The target is a carboxymuconolactone decarboxylase-like domain-containing protein from Actinomycetota.

Target sequence: MHLRRPATPRVEPIPEVAAKARARMAESPANAVNVLATMAHNKVISRAVGRFAATVLTEGAVPARQRELVILRMGWNCQAVYEFGQHTLFGRDAGLEEAEIYLVTRPLGEGGWSDADRAVLQAADDLYTDDCLSDATWRDLGAHFSVPEVMEIIAAAGCYRVVSSLLNSCGVQLDEGVPGWPAPASAGGGR

Starting minibinder sequence: NDSDDVSPEFREFGKRFYRMWKAEKESVEEDGESTGGPSSRVFEFALAIMYILLLLSEEELAQ

Here is the predicted structure of the unmutated complex.
Amino acid sequence: MHLRRPATPRVEPIPEVAAKARARMAESPANAVNVLATMAHNKVISRAVGRFAATVLTEGAVPARQRELVILRMGWNCQAVYEFGQHTLFGRDAGLEEAEIYLVTRPLGEGGWSDADRAVLQAADDLYTDDCLSDATWRDLGAHFSVPEVMEIIAAAGCYRVVSSLLNSCGVQLDEGVPGWPAPASAGGGR
Amino acid sequence: NDSDDVSPEFREFGKRFYRMWKAEKESVEEDGESTGGPSSRVFEFALAIMYILLLLSEEELAQ
């Protein structure tokens, strides 16, 4: 059961940091002004978290597809719309289709996921509910990923649980132009 | 009051990351193809972390 998330910032983005971030990102496909300007209230923690996130995003061996799947699923589990929206953009870049991004918010049986993708999504669920991979999830991941890669998947999930907690608790609002929760792709045909 | 609060180790991480980003950007420009699209957005986000949270200049990162 999830508490209602703040509808407005509990922690206001620092105006001078927001202005600097906006200027830096004006010609970038990335737009993350609000999280950067909010986390700057605690430079020590945000530098550590930022380094961890940057490592997960840019220095890993796990393919970008599975990296984004575990992060999106964790953001869904945490009900962190800011994280999910940012990683919708990164997921598109990694080749996720709009229908797949929507299906990350659904029971895993609805998705038609490959064995590798299902194992990664299930890992996010196991870590969210139990802080431990089940025996079945461990074996299923091991069929597709090395132990270092499995540790990377675990670390990505944990990193973004920390990020989600900060985003939700501080009431960080979506940046202009960043999507929110996905809608069913062609709702007219679905039952 | 952001000057001396960044550790030398974290500055070296930022410089390593800047070099990776620059190499990736140059590779995409030479090939002219968008295999750098997902990498490009993610690297731009991570670089923004270095500029904004670390308050490091591009000149400093380029060292």

Nothing here was measured in a binding experiment: all structures and outcomes are computed predictions.

## Step 1: L54->F

The edit L54->F, at the end of the binder's second helix, increases predicted affinity. Leucine rests against target R47, and phenylalanine keeps that contact while adding a backbone hydrogen bond. A flat ring may suit the long arginine side chain better. Meanwhile, binder F13 shifts from target R51 to E59. This variant becomes the template, the best design so far and the base for further edits.

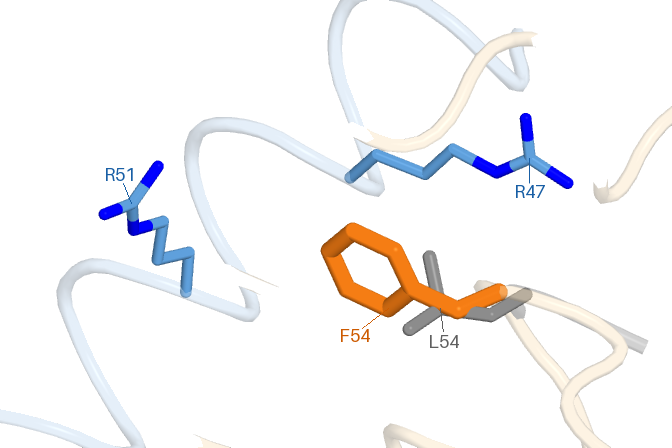
L54->F beside target R47 and R51, with the old side chain in gray, the new one in orange and target residues in blue. Each close-up shows one of several predicted models, with close polar atoms joined by dashes; some don't hold up in repeat predictions, and the text doesn't count them.

## Step 2: F10->D

In the first helix, F10->D is predicted to be neutral. The ring's packing against target R51 gives way to a salt bridge, while binder F13 picks up contact with R51 and binder L47 with target R24. These gains plausibly offset the lost ring. The template keeps F10.

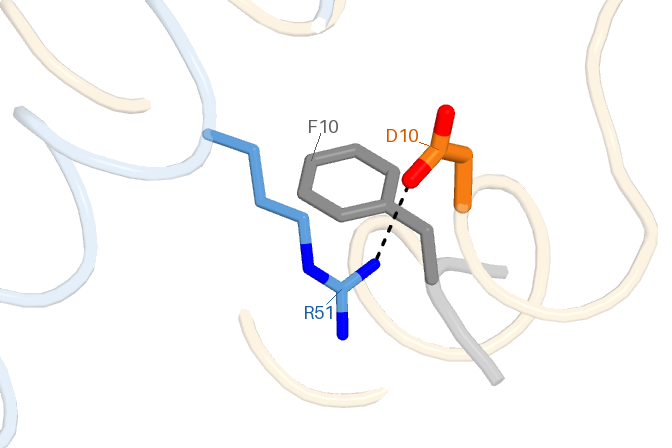
F10->D next to target R51.

## Step 3: S3->E and E9->Y

Combining S3->E in the N-terminal loop with E9->Y in the first helix leaves predicted affinity about the same. Binder position 3 loses its faint touch on target R47. Tyrosine lies against target R51 and hydrogen bonds to it, where glutamate only grazed it, but binder F54 loses its backbone hydrogen bond to R47. The changes may cancel, and neither edit is kept.

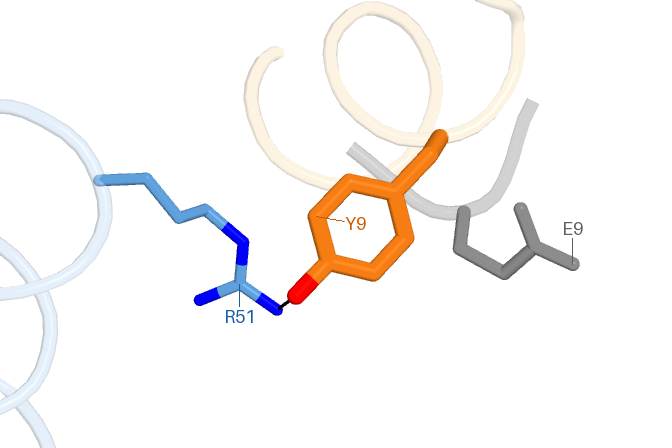
E9->Y alongside target R51.

## Step 4: F43->L and A48->E

With F43->L and A48->E, both in the second helix, predicted affinity increases greatly. Binder A48 touches only target M25, whereas the longer glutamate also lies along target R24 and forms a salt bridge with it. Binder position 43 goes from no lasting contact to brushing target T58. The contacts suggest a larger role for E48, but this step cannot separate the edits. Both enter the template.

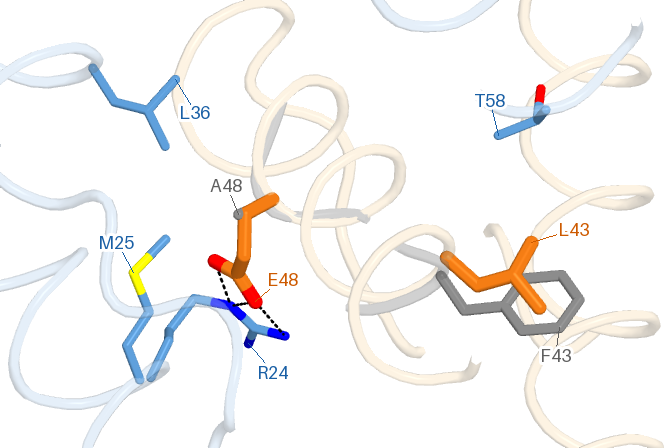
A48->E and F43->L with target R24, M25, L36 and T58.

## Step 5: P38->E

P38->E, in the loop before the second helix, is predicted to be deleterious. Proline sits against target T58, while glutamate moves over to target D93 and A94. Losing the T58 contact, giving up proline's rigidity or bringing like charges together could each be costly. P38 stays.

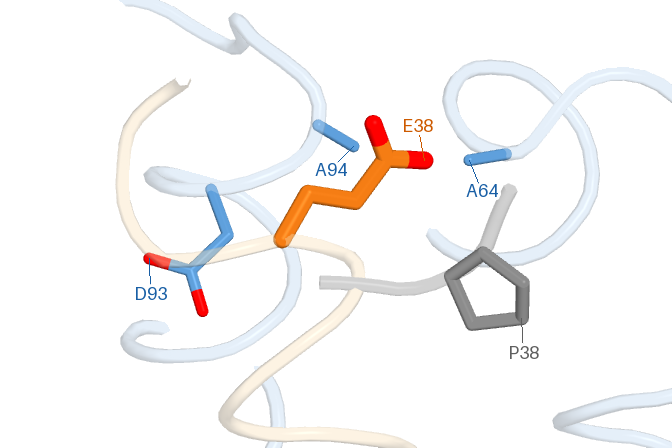
P38->E near target A64, D93 and A94, with the old binder overlaid on the new pose.

## Step 6: S39->A and I52->V

Predicted affinity decreases when the loop edit S39->A accompanies I52->V in the second helix. Alanine gives up serine's contact with target D93, and neighboring binder P38 leaves target T58. The shorter valine retains target L36 but trades K20 and A21 for target V17. Either a looser loop or poorer filling at position 52 could be responsible, and the template is unchanged.

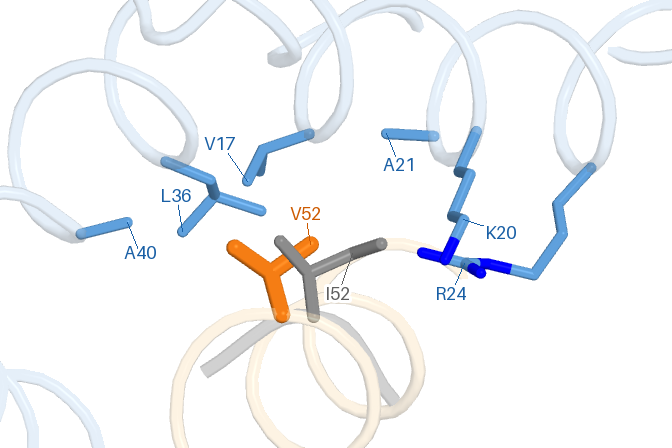
I52->V among target V17, K20, A21, R24, L36 and A40.

## Step 7: P38->V and E48->L

The pair P38->V and E48->L decreases predicted affinity. Valine only skims target L57 and T58, where proline sat firmly on T58. Leucine loses the salt bridge to target R24 but still touches R24 and M25, and it extends to target A21 and L36 as binder I52 leaves L36. This comparison alone cannot assign the cost to either site. Both edits are dropped.

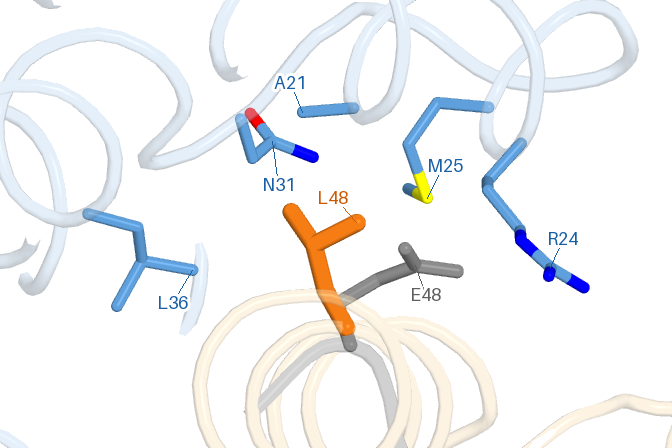
E48->L with target A21, R24, M25, N31 and L36.

## Step 8: D5->S and F54->Y

Together, D5->S in the N-terminal loop and F54->Y are predicted to be deleterious. Binder D5 forms salt bridges with target K43 and R47, which serine cannot replace, and binder D2 also loses its backbone hydrogen bond to R47. Tyrosine meets R47 much as phenylalanine does. The lost charge pairing therefore seems the likelier cause, though it is not tested alone. The template stands.

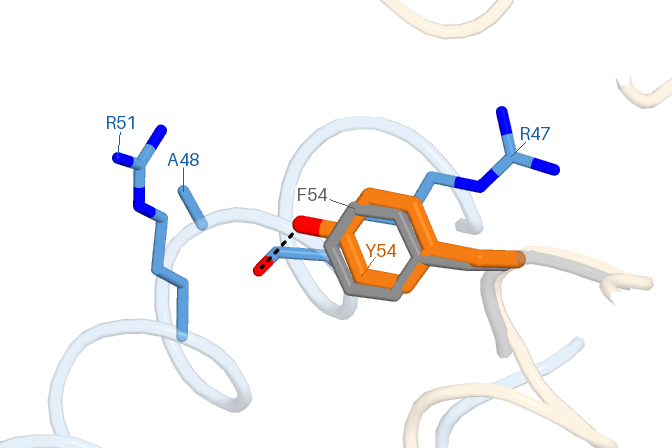
F54->Y near target R47, A48 and R51.

## Step 9: F45->M and F54->W

Making F45->M and F54->W in the second helix lowers predicted affinity. Binder F45 fits among target A32, L57 and F90, and methionine holds A32 and F90 but loses L57. A flexible chain may fill this hydrophobic patch less well than a ring. Tryptophan stays on target R47, although binder D2 again loses its hydrogen bond there, so either edit could contribute. Neither is carried forward.

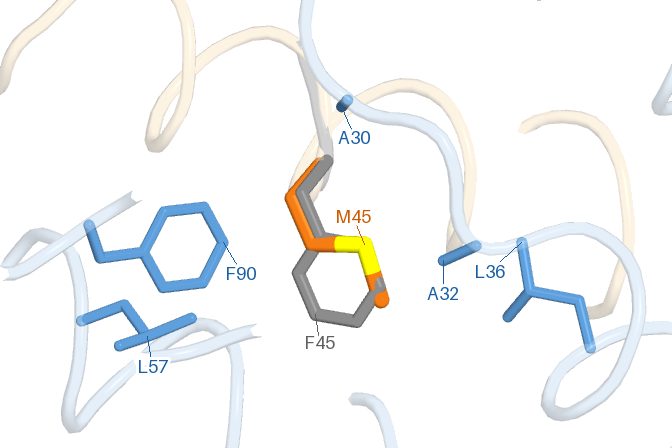
F45->M amid target A30, A32, L36, L57 and F90.

## Step 10: V6->M and E58->F

V6->M in the N-terminal loop, paired with E58->F in the third helix, is predicted to be strongly deleterious. Methionine loses valine's slight contact with target R47. Phenylalanine settles against target R24, E27 and S28, where glutamate hardly reached R24, but binder E48 loses its packing on target R24 and M25, and binder I52 leaves target K20. The new ring may disturb more useful contacts than it supplies. The pair is discarded.

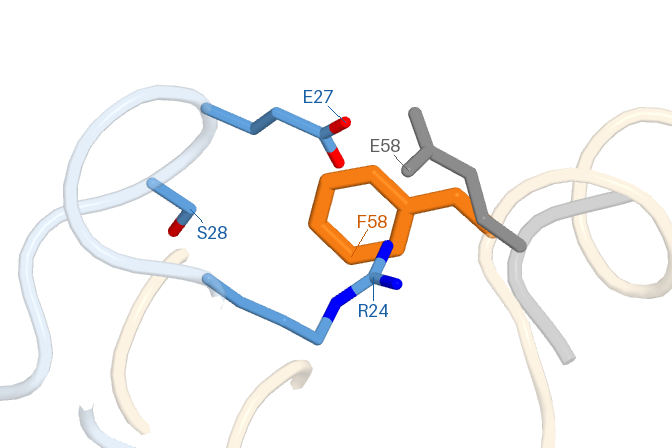
E58->F beside target R24, E27 and S28.

## Step 11: I52->L

On its own, I52->L makes little difference to predicted affinity. Leucine keeps target A21 and L36 and exchanges K20 for target V17. Elsewhere, binder F45 gains target L36 and binder D2 loses its hydrogen bond to target R47. The site appears to tolerate different branching in a hydrophobic side chain of equal size. The template retains I52.

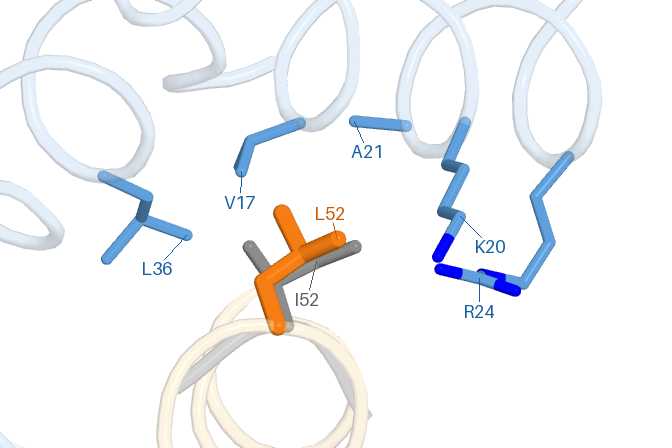
I52->L surrounded by target V17, K20, A21, R24 and L36.

## Step 12: R41->N and F54->E

Predicted affinity decreases sharply with R41->N and F54->E, at opposite ends of the second helix. In the template, binder R41 lies against target A30, L89 and F90 and forms a salt bridge with D93, while binder F54 covers target R47. The variant cannot be placed reliably on the target, so its contacts are unknown. Asparagine lacks arginine's reach and charge, and glutamate lacks the ring, so both ends may be weakened. Neither edit is kept.

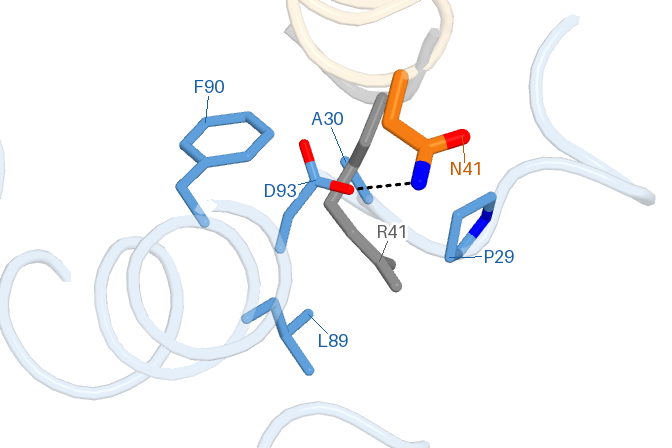
R41->N with target P29, A30, L89, F90 and D93.

## Step 13: F17->V and L55->F

F17->V in the first helix and L55->F just past the second are together predicted to be highly beneficial. The smaller valine preserves the contact with target T58, and binder F13 now reaches target A54. At binder position 55, glancing contacts with target K20 and R47 give way to a ring resting on K43. Closer seating of the first helix and the new packing may both help, though their shares are unknown. The template takes both edits.

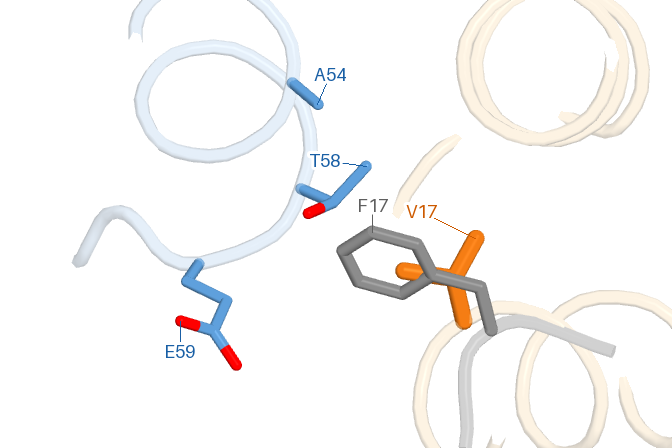
F17->V near target A54, T58 and E59.

## Step 14: F13->Y and S39->R

Introducing F13->Y in the first helix with S39->R in the loop decreases predicted affinity. Tyrosine keeps the packing on target A54 and E59 and adds hydrogen bonds to T58 and the A54 backbone. Arginine, however, loses serine's hydrogen bond to target D93, while binder P38 leaves T58 and binder R41 leaves target A30. As in step 6, replacing S39 coincides with lost loop contacts, which may outweigh any gain. Both edits are set aside.

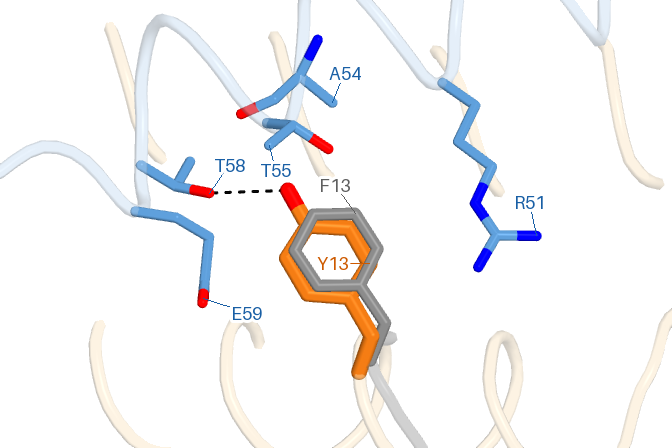
F13->Y with target R51, A54, T55, T58 and E59.

## Step 15: E48->L

Made alone, E48->L is predicted to be neutral. The salt bridge to target R24 disappears, but leucine keeps the packing on R24 and M25 and adds target A21 and L36. Hydrophobic contact apparently can substitute for the charge pair. This points toward P38->V as the liability in step 7, although the template has changed since then. E48 remains.

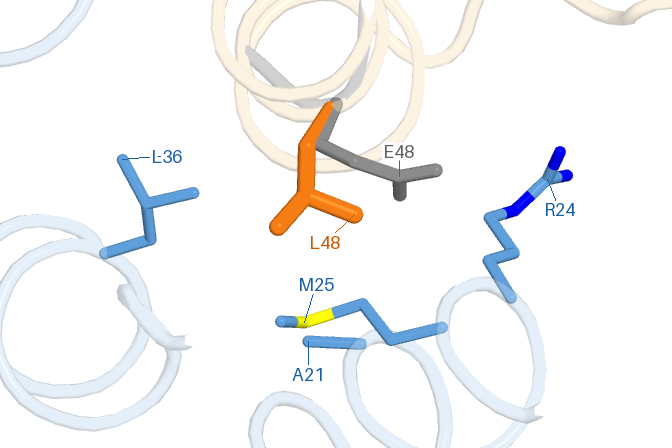
E48->L against target A21, R24, M25 and L36.

## Step 16: A46->K and L53->V

The second-helix edits A46->K and L53->V bring a large decrease in predicted affinity. In the template, binder A46 lightly touches target A54 and T58, and binder L53 nestles among target L36, A40 and S46, with a backbone hydrogen bond to R47. No dependable bound arrangement emerges for the variant, so new contacts cannot explain the result. Lysine may crowd a narrow space, and valine may underfill the leucine's site. The template is unchanged.

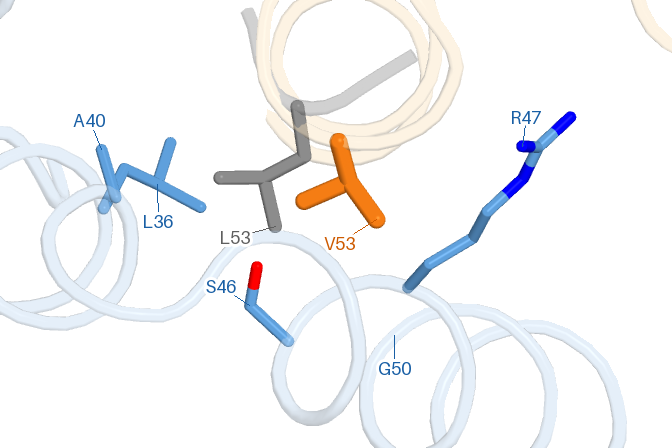
L53->V with target L36, A40, S46, R47 and G50.

## The best design and what the target favors

The best design carries F17->V, F43->L, A48->E, L54->F and L55->F. Its predicted affinity is far above that of the start, and its interface is modelled with confidence.

Final sequence: NDSDDVSPEFREFGKRVYRMWKAEKESVEEDGESTGGPSSRVLEFALEIMYILFFLSEEELAQ

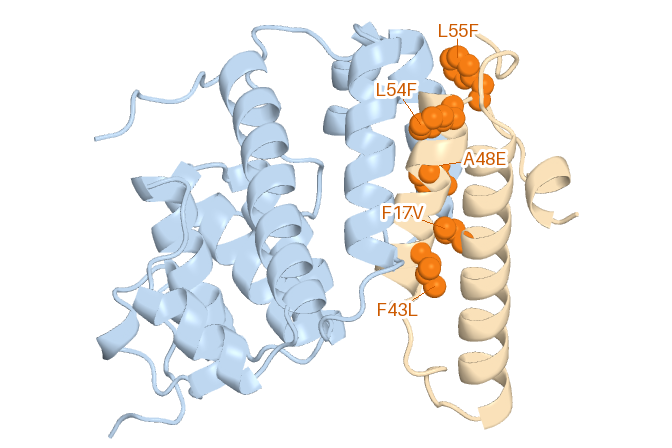
The whole final complex, with the target in pale blue, the binder in pale orange and side chains that differ from the start as orange spheres.

The predictions favor a binder whose second helix lays hydrophobic side chains along the target: V42 and F45 against target L57 and F90, isoleucine or leucine at 52 against target A21 and L36, and L53 against target L36, A40 and S46. Binder R41 supplies both length and a positive charge for target D93. Position 48 accepts glutamate or leucine, either of which reaches target R24 and M25. Phenylalanine is favored over leucine at 54, beside target R47, and binder F55 on target K43 is favored in combination with binder V17.

Around this helix, the predictions favor keeping binder P38 on target T58, binder S39 on target D93, and an acidic residue at binder position 5 near target R47. In the first helix, F13 covers target A54 and E59, while position 10 can meet target R51 with either a ring or a negative charge.

Glutamate at binder position 38 is disfavored. The other cautions come from paired edits and are less certain: avoid shortening binder R41, I52 or L53, removing the ring at 45, putting a long charged side chain at 46, or adding an aromatic at 58 that may compete for target R24.